Biochemist: The binder covers an exposed strand edge and a neighbouring helical face on a secretion system C-terminal sorting domain-containing protein from Cyclobacterium amurskyense.

The target, possibly a single domain, is: MDYYVIETSAGNLINWQTATEKDNNKYNVWRSFNPTKAFTKIVEIYSKGSGLNPTNYSFFDSLSYHQKLVYYRVVQVDFDGETVSTSVIRLKRKMSKVDAFTVFPKPQRAGEITFLLHPAREKKQVFFDLKNNAGNTLFTEEGPLQDIAEVISLKLALIPAGMYFIYLHSTGVAKVIKWIKD

The starting 63-residue minibinder is: QKFFDDFSIRYRILRVPDDQGRLVDMMIIIYENPDNNETLYEAYIREDGKWKKLTTVRYIVKN

Here is the predicted structure of the unmutated complex.
Amino acid sequence: MDYYVIETSAGNLINWQTATEKDNNKYNVWRSFNPTKAFTKIVEIYSKGSGLNPTNYSFFDSLSYHQKLVYYRVVQVDFDGETVSTSVIRLKRKMSKVDAFTVFPKPQRAGEITFLLHPAREKKQVFFDLKNNAGNTLFTEEGPLQDIAEVISLKLALIPAGMYFIYLHSTGVAKVIKWIKD
Amino acid sequence: QKFFDDFSIRYRILRVPDDQGRLVDMMIIIYENPDNNETLYEAYIREDGKWKKLTTVRYIVKN
Repeated sequence: MDYYVIETSAGNLINWQTATEKDNNKYNVWRSFNPTKAFTKIVEIYSKGSGLNPTNYSFFDSLSYHQKLVYYRVVQVDFDGETVSTSVIRLKRKMSKVDAFTVFPKPQRAGEITFLLHPAREKKQVFFDLKNNAGNTLFTEEGPLQDIAEVISLKLALIPAGMYFIYLHSTGVAKVIKWIKD
Repeated sequence: QKFFDDFSIRYRILRVPDDQGRLVDMMIIIYENPDNNETLYEAYIREDGKWKKLTTVRYIVKN
């Protein structure tokens, strides 16, 4: 089971992928603020039953910026009650009250994105991933935002009208924003 | 309509394939305002002899 966590200012996006799903009943996401104890189950997600095809799962864990350290594991539970667990992933959250950059599609019209950055972020590498509503990546760009903003605007112009999700991450920062093109 | 006394404006036109593989003309207009550290990237497509704006990306650096 392949899995990773994306930190955002409002919490963490936990993602995992299964290779096959024959006997899988559900997945339990466990969280702790201690590395070895006090894990609590924060969600149960039932298997989609995809059989031999890889299946992607995600869960957004809302956390305030006051939570600096958090630990996750994902536990697969089969129909017979047997379990398979991921290793514990440790996330040291570096988010402060001040968001290092922001995407503002909703305060403006559909088809618009605003990148608001602190000066310390101007030269940081950014990974931009546009996903449709089904979770499929339509395109990605990587680089400082000032270097990729033009090509992002051009590529967004070429996609159909609809609802999309922007995954934007850089060192210590991640954003997931719903974006609408009309 | 605003005056662009302190703005830098540049543009370029390119031909790109659409989602059906047909080449279309696009224009990108880039507005730079150094007074507030803002850059706008407006993307246009040419349809029926006219430029239609489809997306805007704003890039703002602020403390």

Structural biologist: Every structure and binding effect here is predicted, not measured. The binder's fourth strand pairs with the target strand around I113 to L117, while its sheet covers the helical stretch from L145 to L158.

Biochemist: How does predicted affinity change with binder mutations I to V at position 28, Y to F at 41 and R to K at 58?

Structural biologist: It falls. V28 keeps target L154 but no longer reaches E150, and position 41 loses its backbone hydrogen bond to target S153. K58 preserves the strand pairing. Looser coverage of the helix may be responsible.

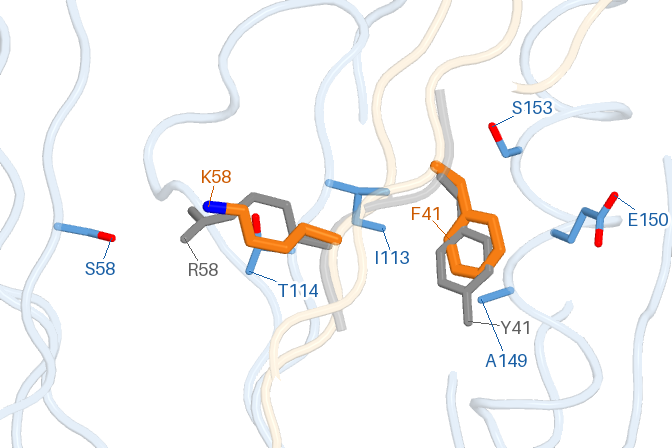
R to K at 58 and Y to F at 41 near target T114 and E150, with old side chains gray, new ones orange and target residues blue. Each close-up shows one of several predicted models, with close polar atoms joined by dashes; some don't hold up in repeat predictions, and the text doesn't count them.

Biochemist: Is E to K at position 42, R to Y at 58 and V to L at 61 better, worse or the same?

Structural biologist: Far worse, with no reliable complex predicted. In the parent sequence, R58 pairs with target I113 and F115, V61 rests against P119 and E122, and E42 only grazes S153. No single mutation can be blamed.

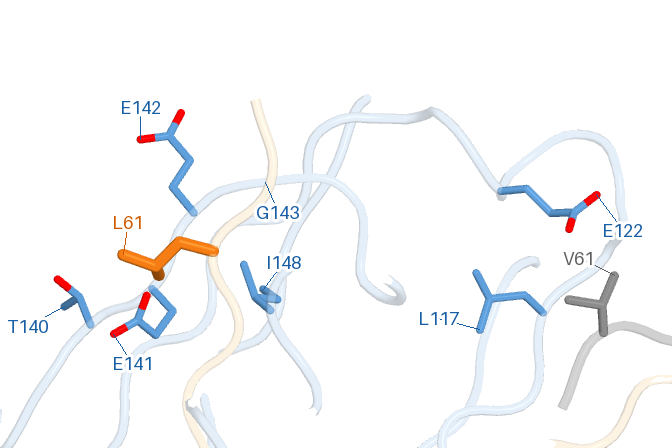
V to L at 61, overlaid on the parent's pose near target L117 and E122.

Biochemist: Any binding benefit from Y to L at position 59 and N to L at 63?

Structural biologist: None. It's a large predicted liability, and no clear binding mode emerges. Y59 lies against target L117, L145 and Q146, and N63 against P119. Leucine may fill the ring's space poorly.

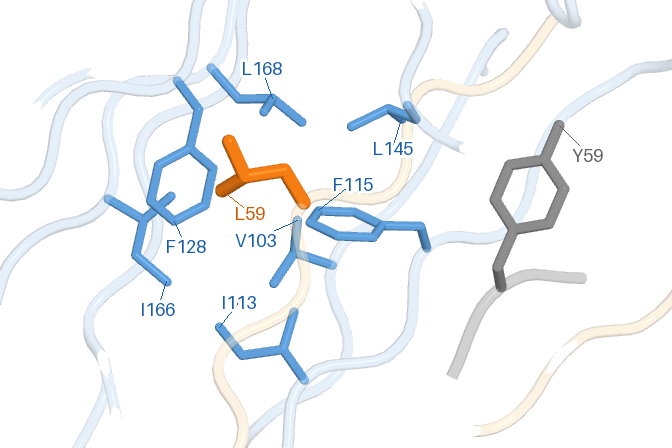
Y to L at 59, overlaid on the parent's pose near target F115 and L145.

Biochemist: Describe the effect of P to E at position 17, R to K at 58 and K to G at 62.

Structural biologist: Predicted affinity falls sharply, and the placement becomes uncertain. P17 only brushes target L158, and R58 pairs through its backbone. K62 covers target L116 and pairs with L117, so flexible glycine might fray that strand end.

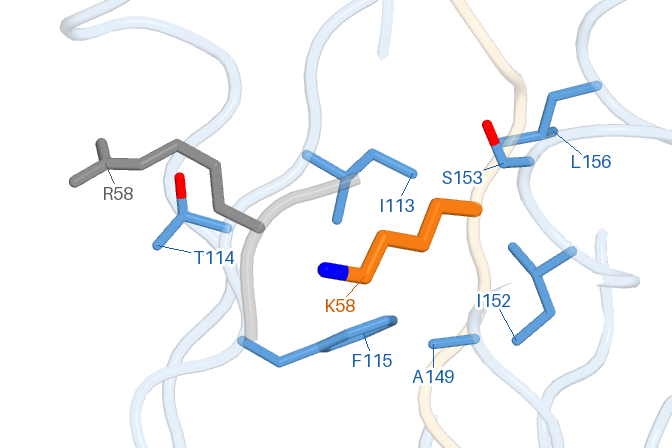
R to K at 58, overlaid on the parent's pose near target T114 and F115.

Biochemist: How does L to N at position 54, T to Y at 55 and Y to N at 59 compare?

Structural biologist: Far worse in the prediction, which finds no convincing fit. L54 and T55 both meet target A157, and T55 hydrogen-bonds to S153. Tyrosine may crowd that spot, while N59 gives up the ring beside target L145.

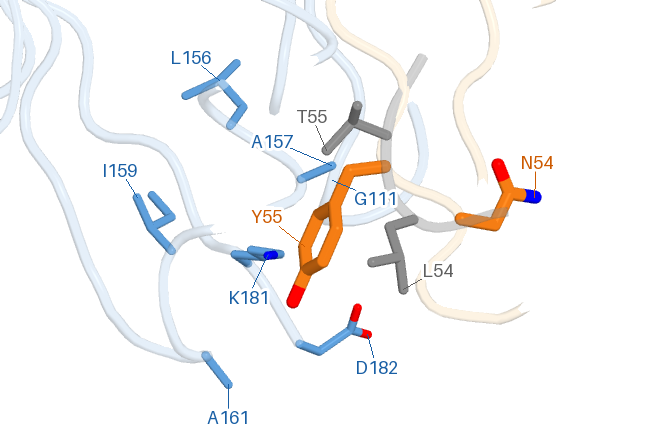
T to Y at 55 and L to N at 54, overlaid on the parent's pose near target L156 and A157.

Biochemist: Any benefit from D to S at position 19 and T to S at 55?

Structural biologist: Essentially no predicted benefit or harm, so the parent sequence stays. S55 keeps threonine's hydrogen bonds to target S153 and its contact with L156 and A157, suggesting the methyl is dispensable. Position 19 loses only a faint touch on target P160.

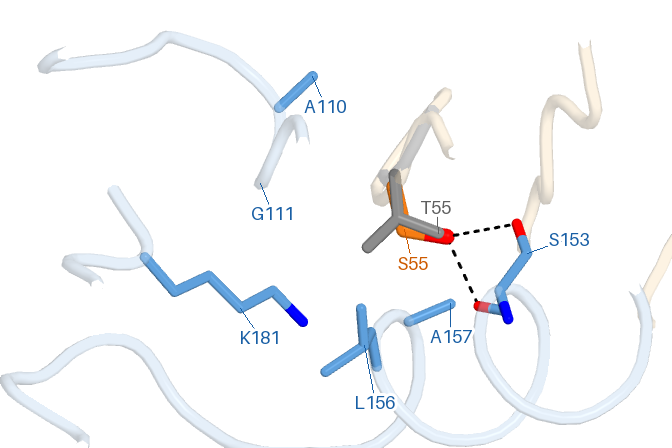
T to S at 55, beside target S153, L156 and A157.

Biochemist: What happens with T to M at position 56, V to M at 57 and R to V at 58?

Structural biologist: Predicted affinity drops steeply, without a dependable complex. T56 and R58 pair with the target strand, and V57 sits against target F115, A149 and S153. Methionine may be too long there.

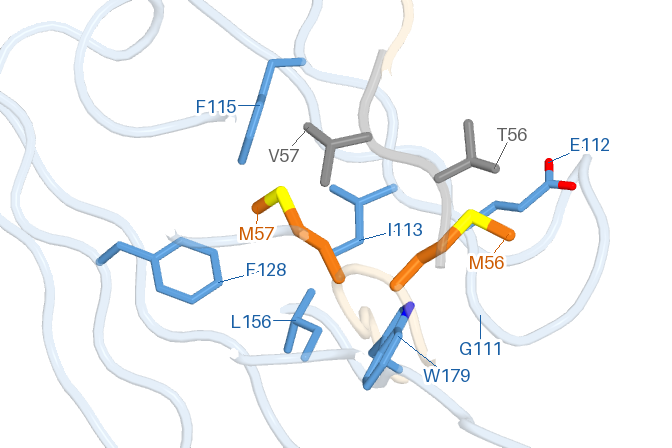
T to M at 56 and V to M at 57, overlaid on the parent's pose near target I113 and F115.

Biochemist: Better or worse with A to I at position 43, T to G at 55 and V to K at 57?

Structural biologist: Much worse by prediction, and the binder finds no settled position. A43, T55 and V57 surround target S153. Plausibly isoleucine crowds it, glycine loosens the strand, and lysine buries a charge beside target F115.

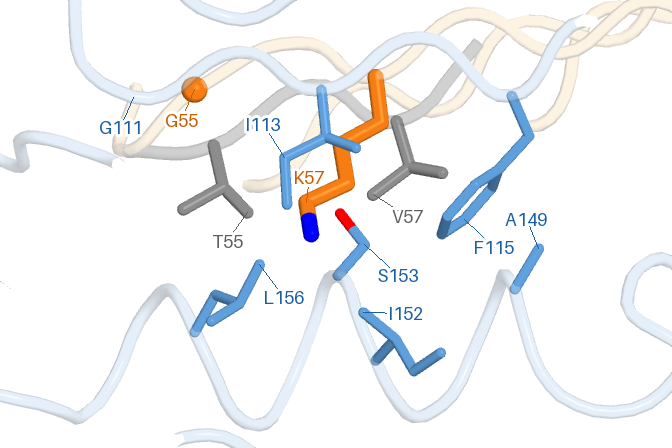
V to K at 57 and T to G at 55, overlaid on the parent's pose near target F115 and S153.

Biochemist: Any gain from R to Y at position 12, I to K at 28 and Y to H at 41?

Structural biologist: None. The predicted penalty is large, and the docking is unresolved. All three original residues meet target E150, R12 through a salt bridge. Losing that bridge and I28's nonpolar cover of target L154 could both matter.

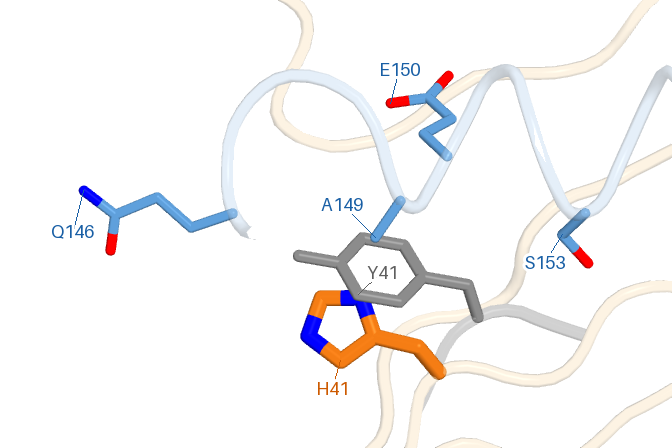
Y to H at 41, overlaid on the parent's pose near target A149 and E150.

Biochemist: Describe the change from R to E at position 58 and Y to D at 59.

Structural biologist: Predicted affinity plunges, leaving no trustworthy arrangement. R58 lies over target T114, and Y59 against L117 and L145. Aspartate probably suits those leucines poorly and is a weak strand former.

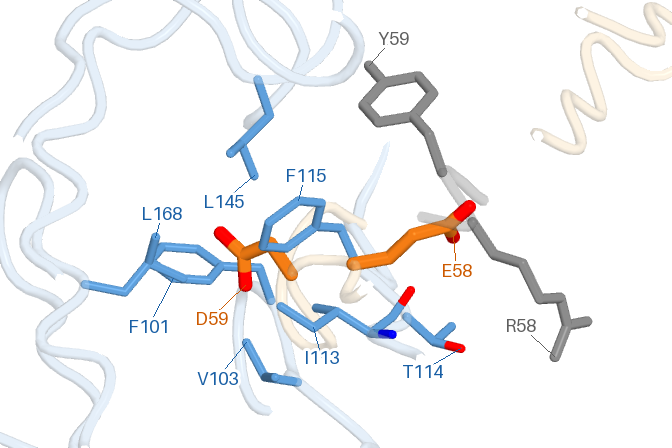
Y to D at 59 and R to E at 58, overlaid on the parent's pose near target T114 and L145.

Biochemist: Is L to K at position 54 with K to I at 62 better, worse or the same?

Structural biologist: Better, as predicted, and this candidate becomes the parent sequence. K54 still touches target A157. I62 keeps the backbone pairing and L116 contact, and adds packing against target F60 and L117, a nonpolar patch that should suit isoleucine. The binder also shifts, so N36 and E38 hydrogen-bond to target S58 while Y41 and A43 lose touch with S153.

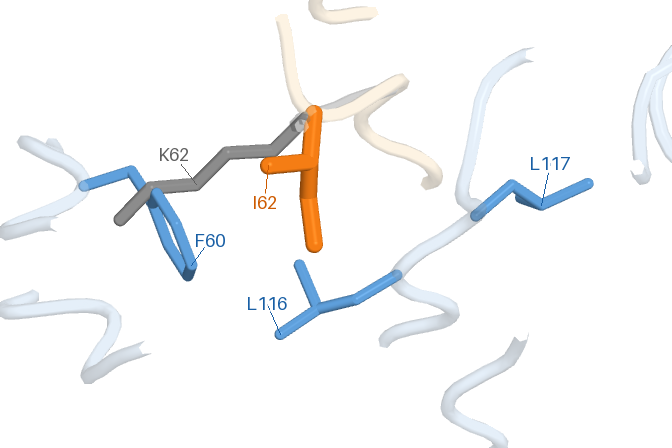
K to I at 62 near target F60, L116 and L117, with the old binder overlaid on the new pose.

Biochemist: Any benefit from Y to F at position 41, T to A at 55 and V to I at 61?

Structural biologist: Yes, a predicted benefit, and all three carry forward. F41 keeps target A149 and E150. A55 gives up hydrogen bonds to target S153 and contact with W179, but stays against L156 and A157. I61 extends to target L117, and A43 regains S153. Closer packing may outweigh the lost bonds. F41 also appeared in a weaker candidate, so context seems to matter.

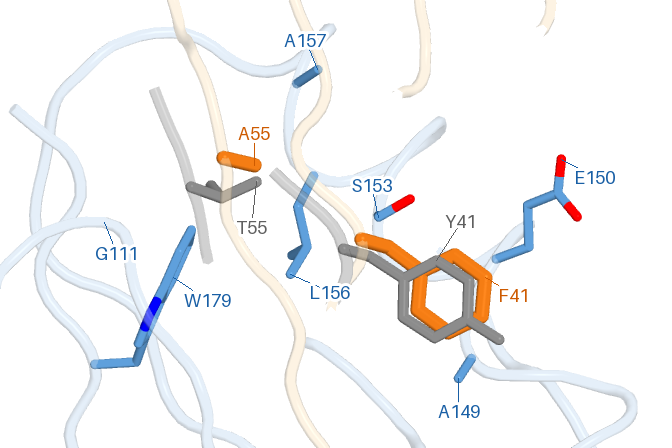
T to A at 55 and Y to F at 41, near target E150, S153 and L156.

Biochemist: How does affinity respond to D to R at position 19 and A to K at 43?

Structural biologist: It falls sharply in the model. R19 reaches target L158 and I159, and K43 hydrogen-bonds to S153 while touching L154 and A157. But binder V16 and I28 lose their helix contacts, so the long lysine may prop the surfaces apart.

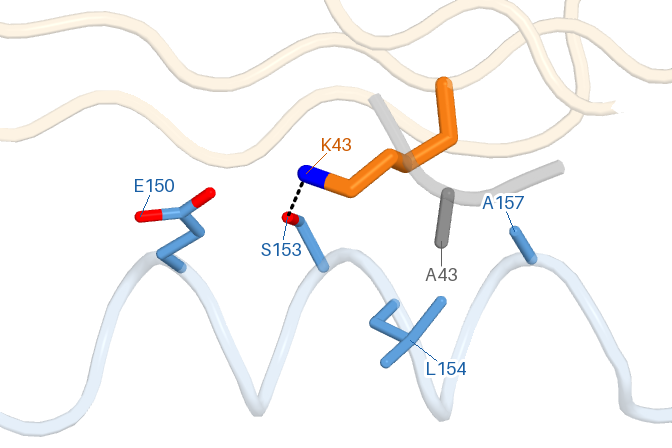
A to K at 43, beside target S153, L154 and A157.

Biochemist: How does R to K at position 12, V to A at 16 and D to S at 19 compare with the parent sequence?

Structural biologist: Better in the prediction, giving a new parent sequence. K12 keeps the salt bridge to target E150 and also lies against it. A16 only skims target L158, while S19 settles against P160 and binder L14 regains L154. Smaller side chains may seat better, though V57 loses some helix contact.

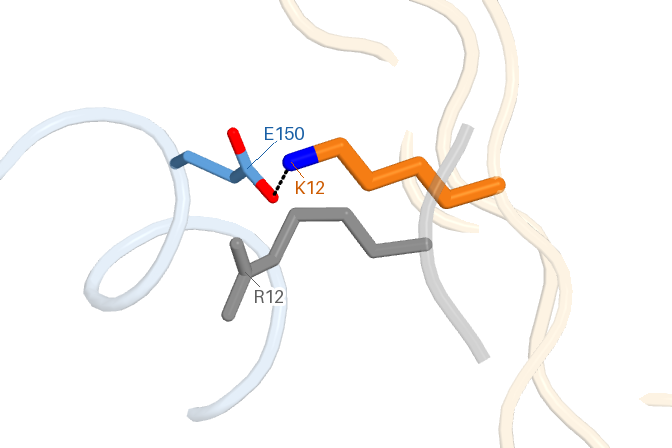
R to K at 12, beside target E150.

Biochemist: Any benefit from D to P at position 18, E to R at 38 and E to K at 42?

Structural biologist: None, it's a major predicted liability. R38 loses glutamate's hydrogen bond to target S58, and P18 loses a slight touch on L158 and may distort its strand. Position 42 has no steady contact either way. These contacts only partly explain so large a drop.

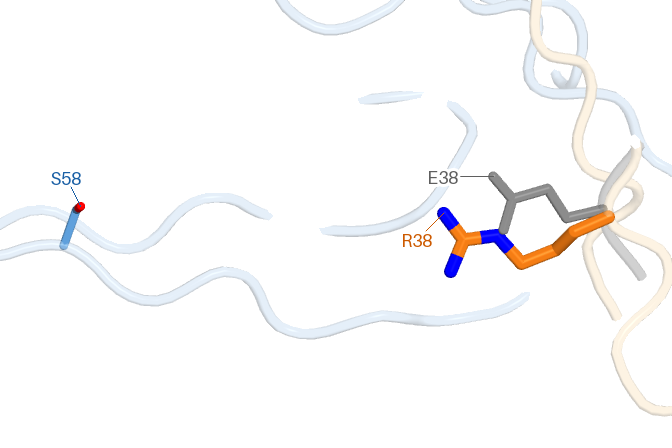
E to R at 38, near target S58.

Biochemist: Which candidate is best overall, and what does this target want?

Structural biologist: The one carrying K12, A16, S19, F41, K54, A55, I61 and I62, predicted to bind far better than the start: QKFFDDFSIRYKILRAPDSQGRLVDMMIIIYENPDNNETLFEAYIREDGKWKKKATVRYIIIN

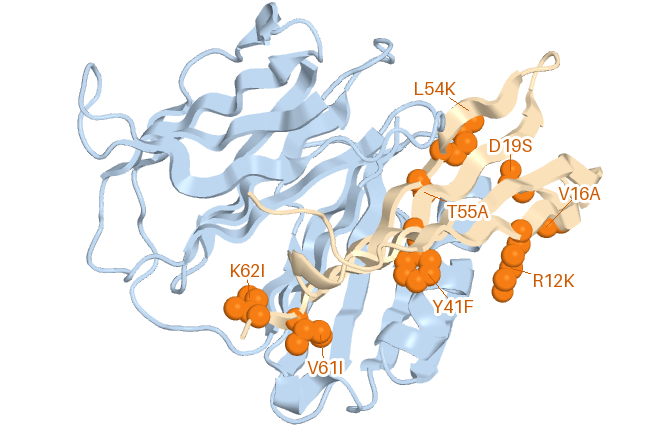
The final complex, target pale blue and binder pale orange, with changed side chains as orange spheres.

Structural biologist: The predictions favor an intact binder strand from 56 to 62 paired with the target's edge, with valine at 57, tyrosine at 59 and isoleucines at 60 to 62. Over the helix, they favor small residues at 43 and 55, an aromatic at 41, nonpolar side chains at 14, 26 and 28, and a positive charge at 12 for target E150. Glutamate at 38 suits target S58.

They disfavor bulk at 43 or 55, charge at 28, 57 or 59, and glycine in the pairing strand. These mutations all came in combinations, so each individual preference remains an inference.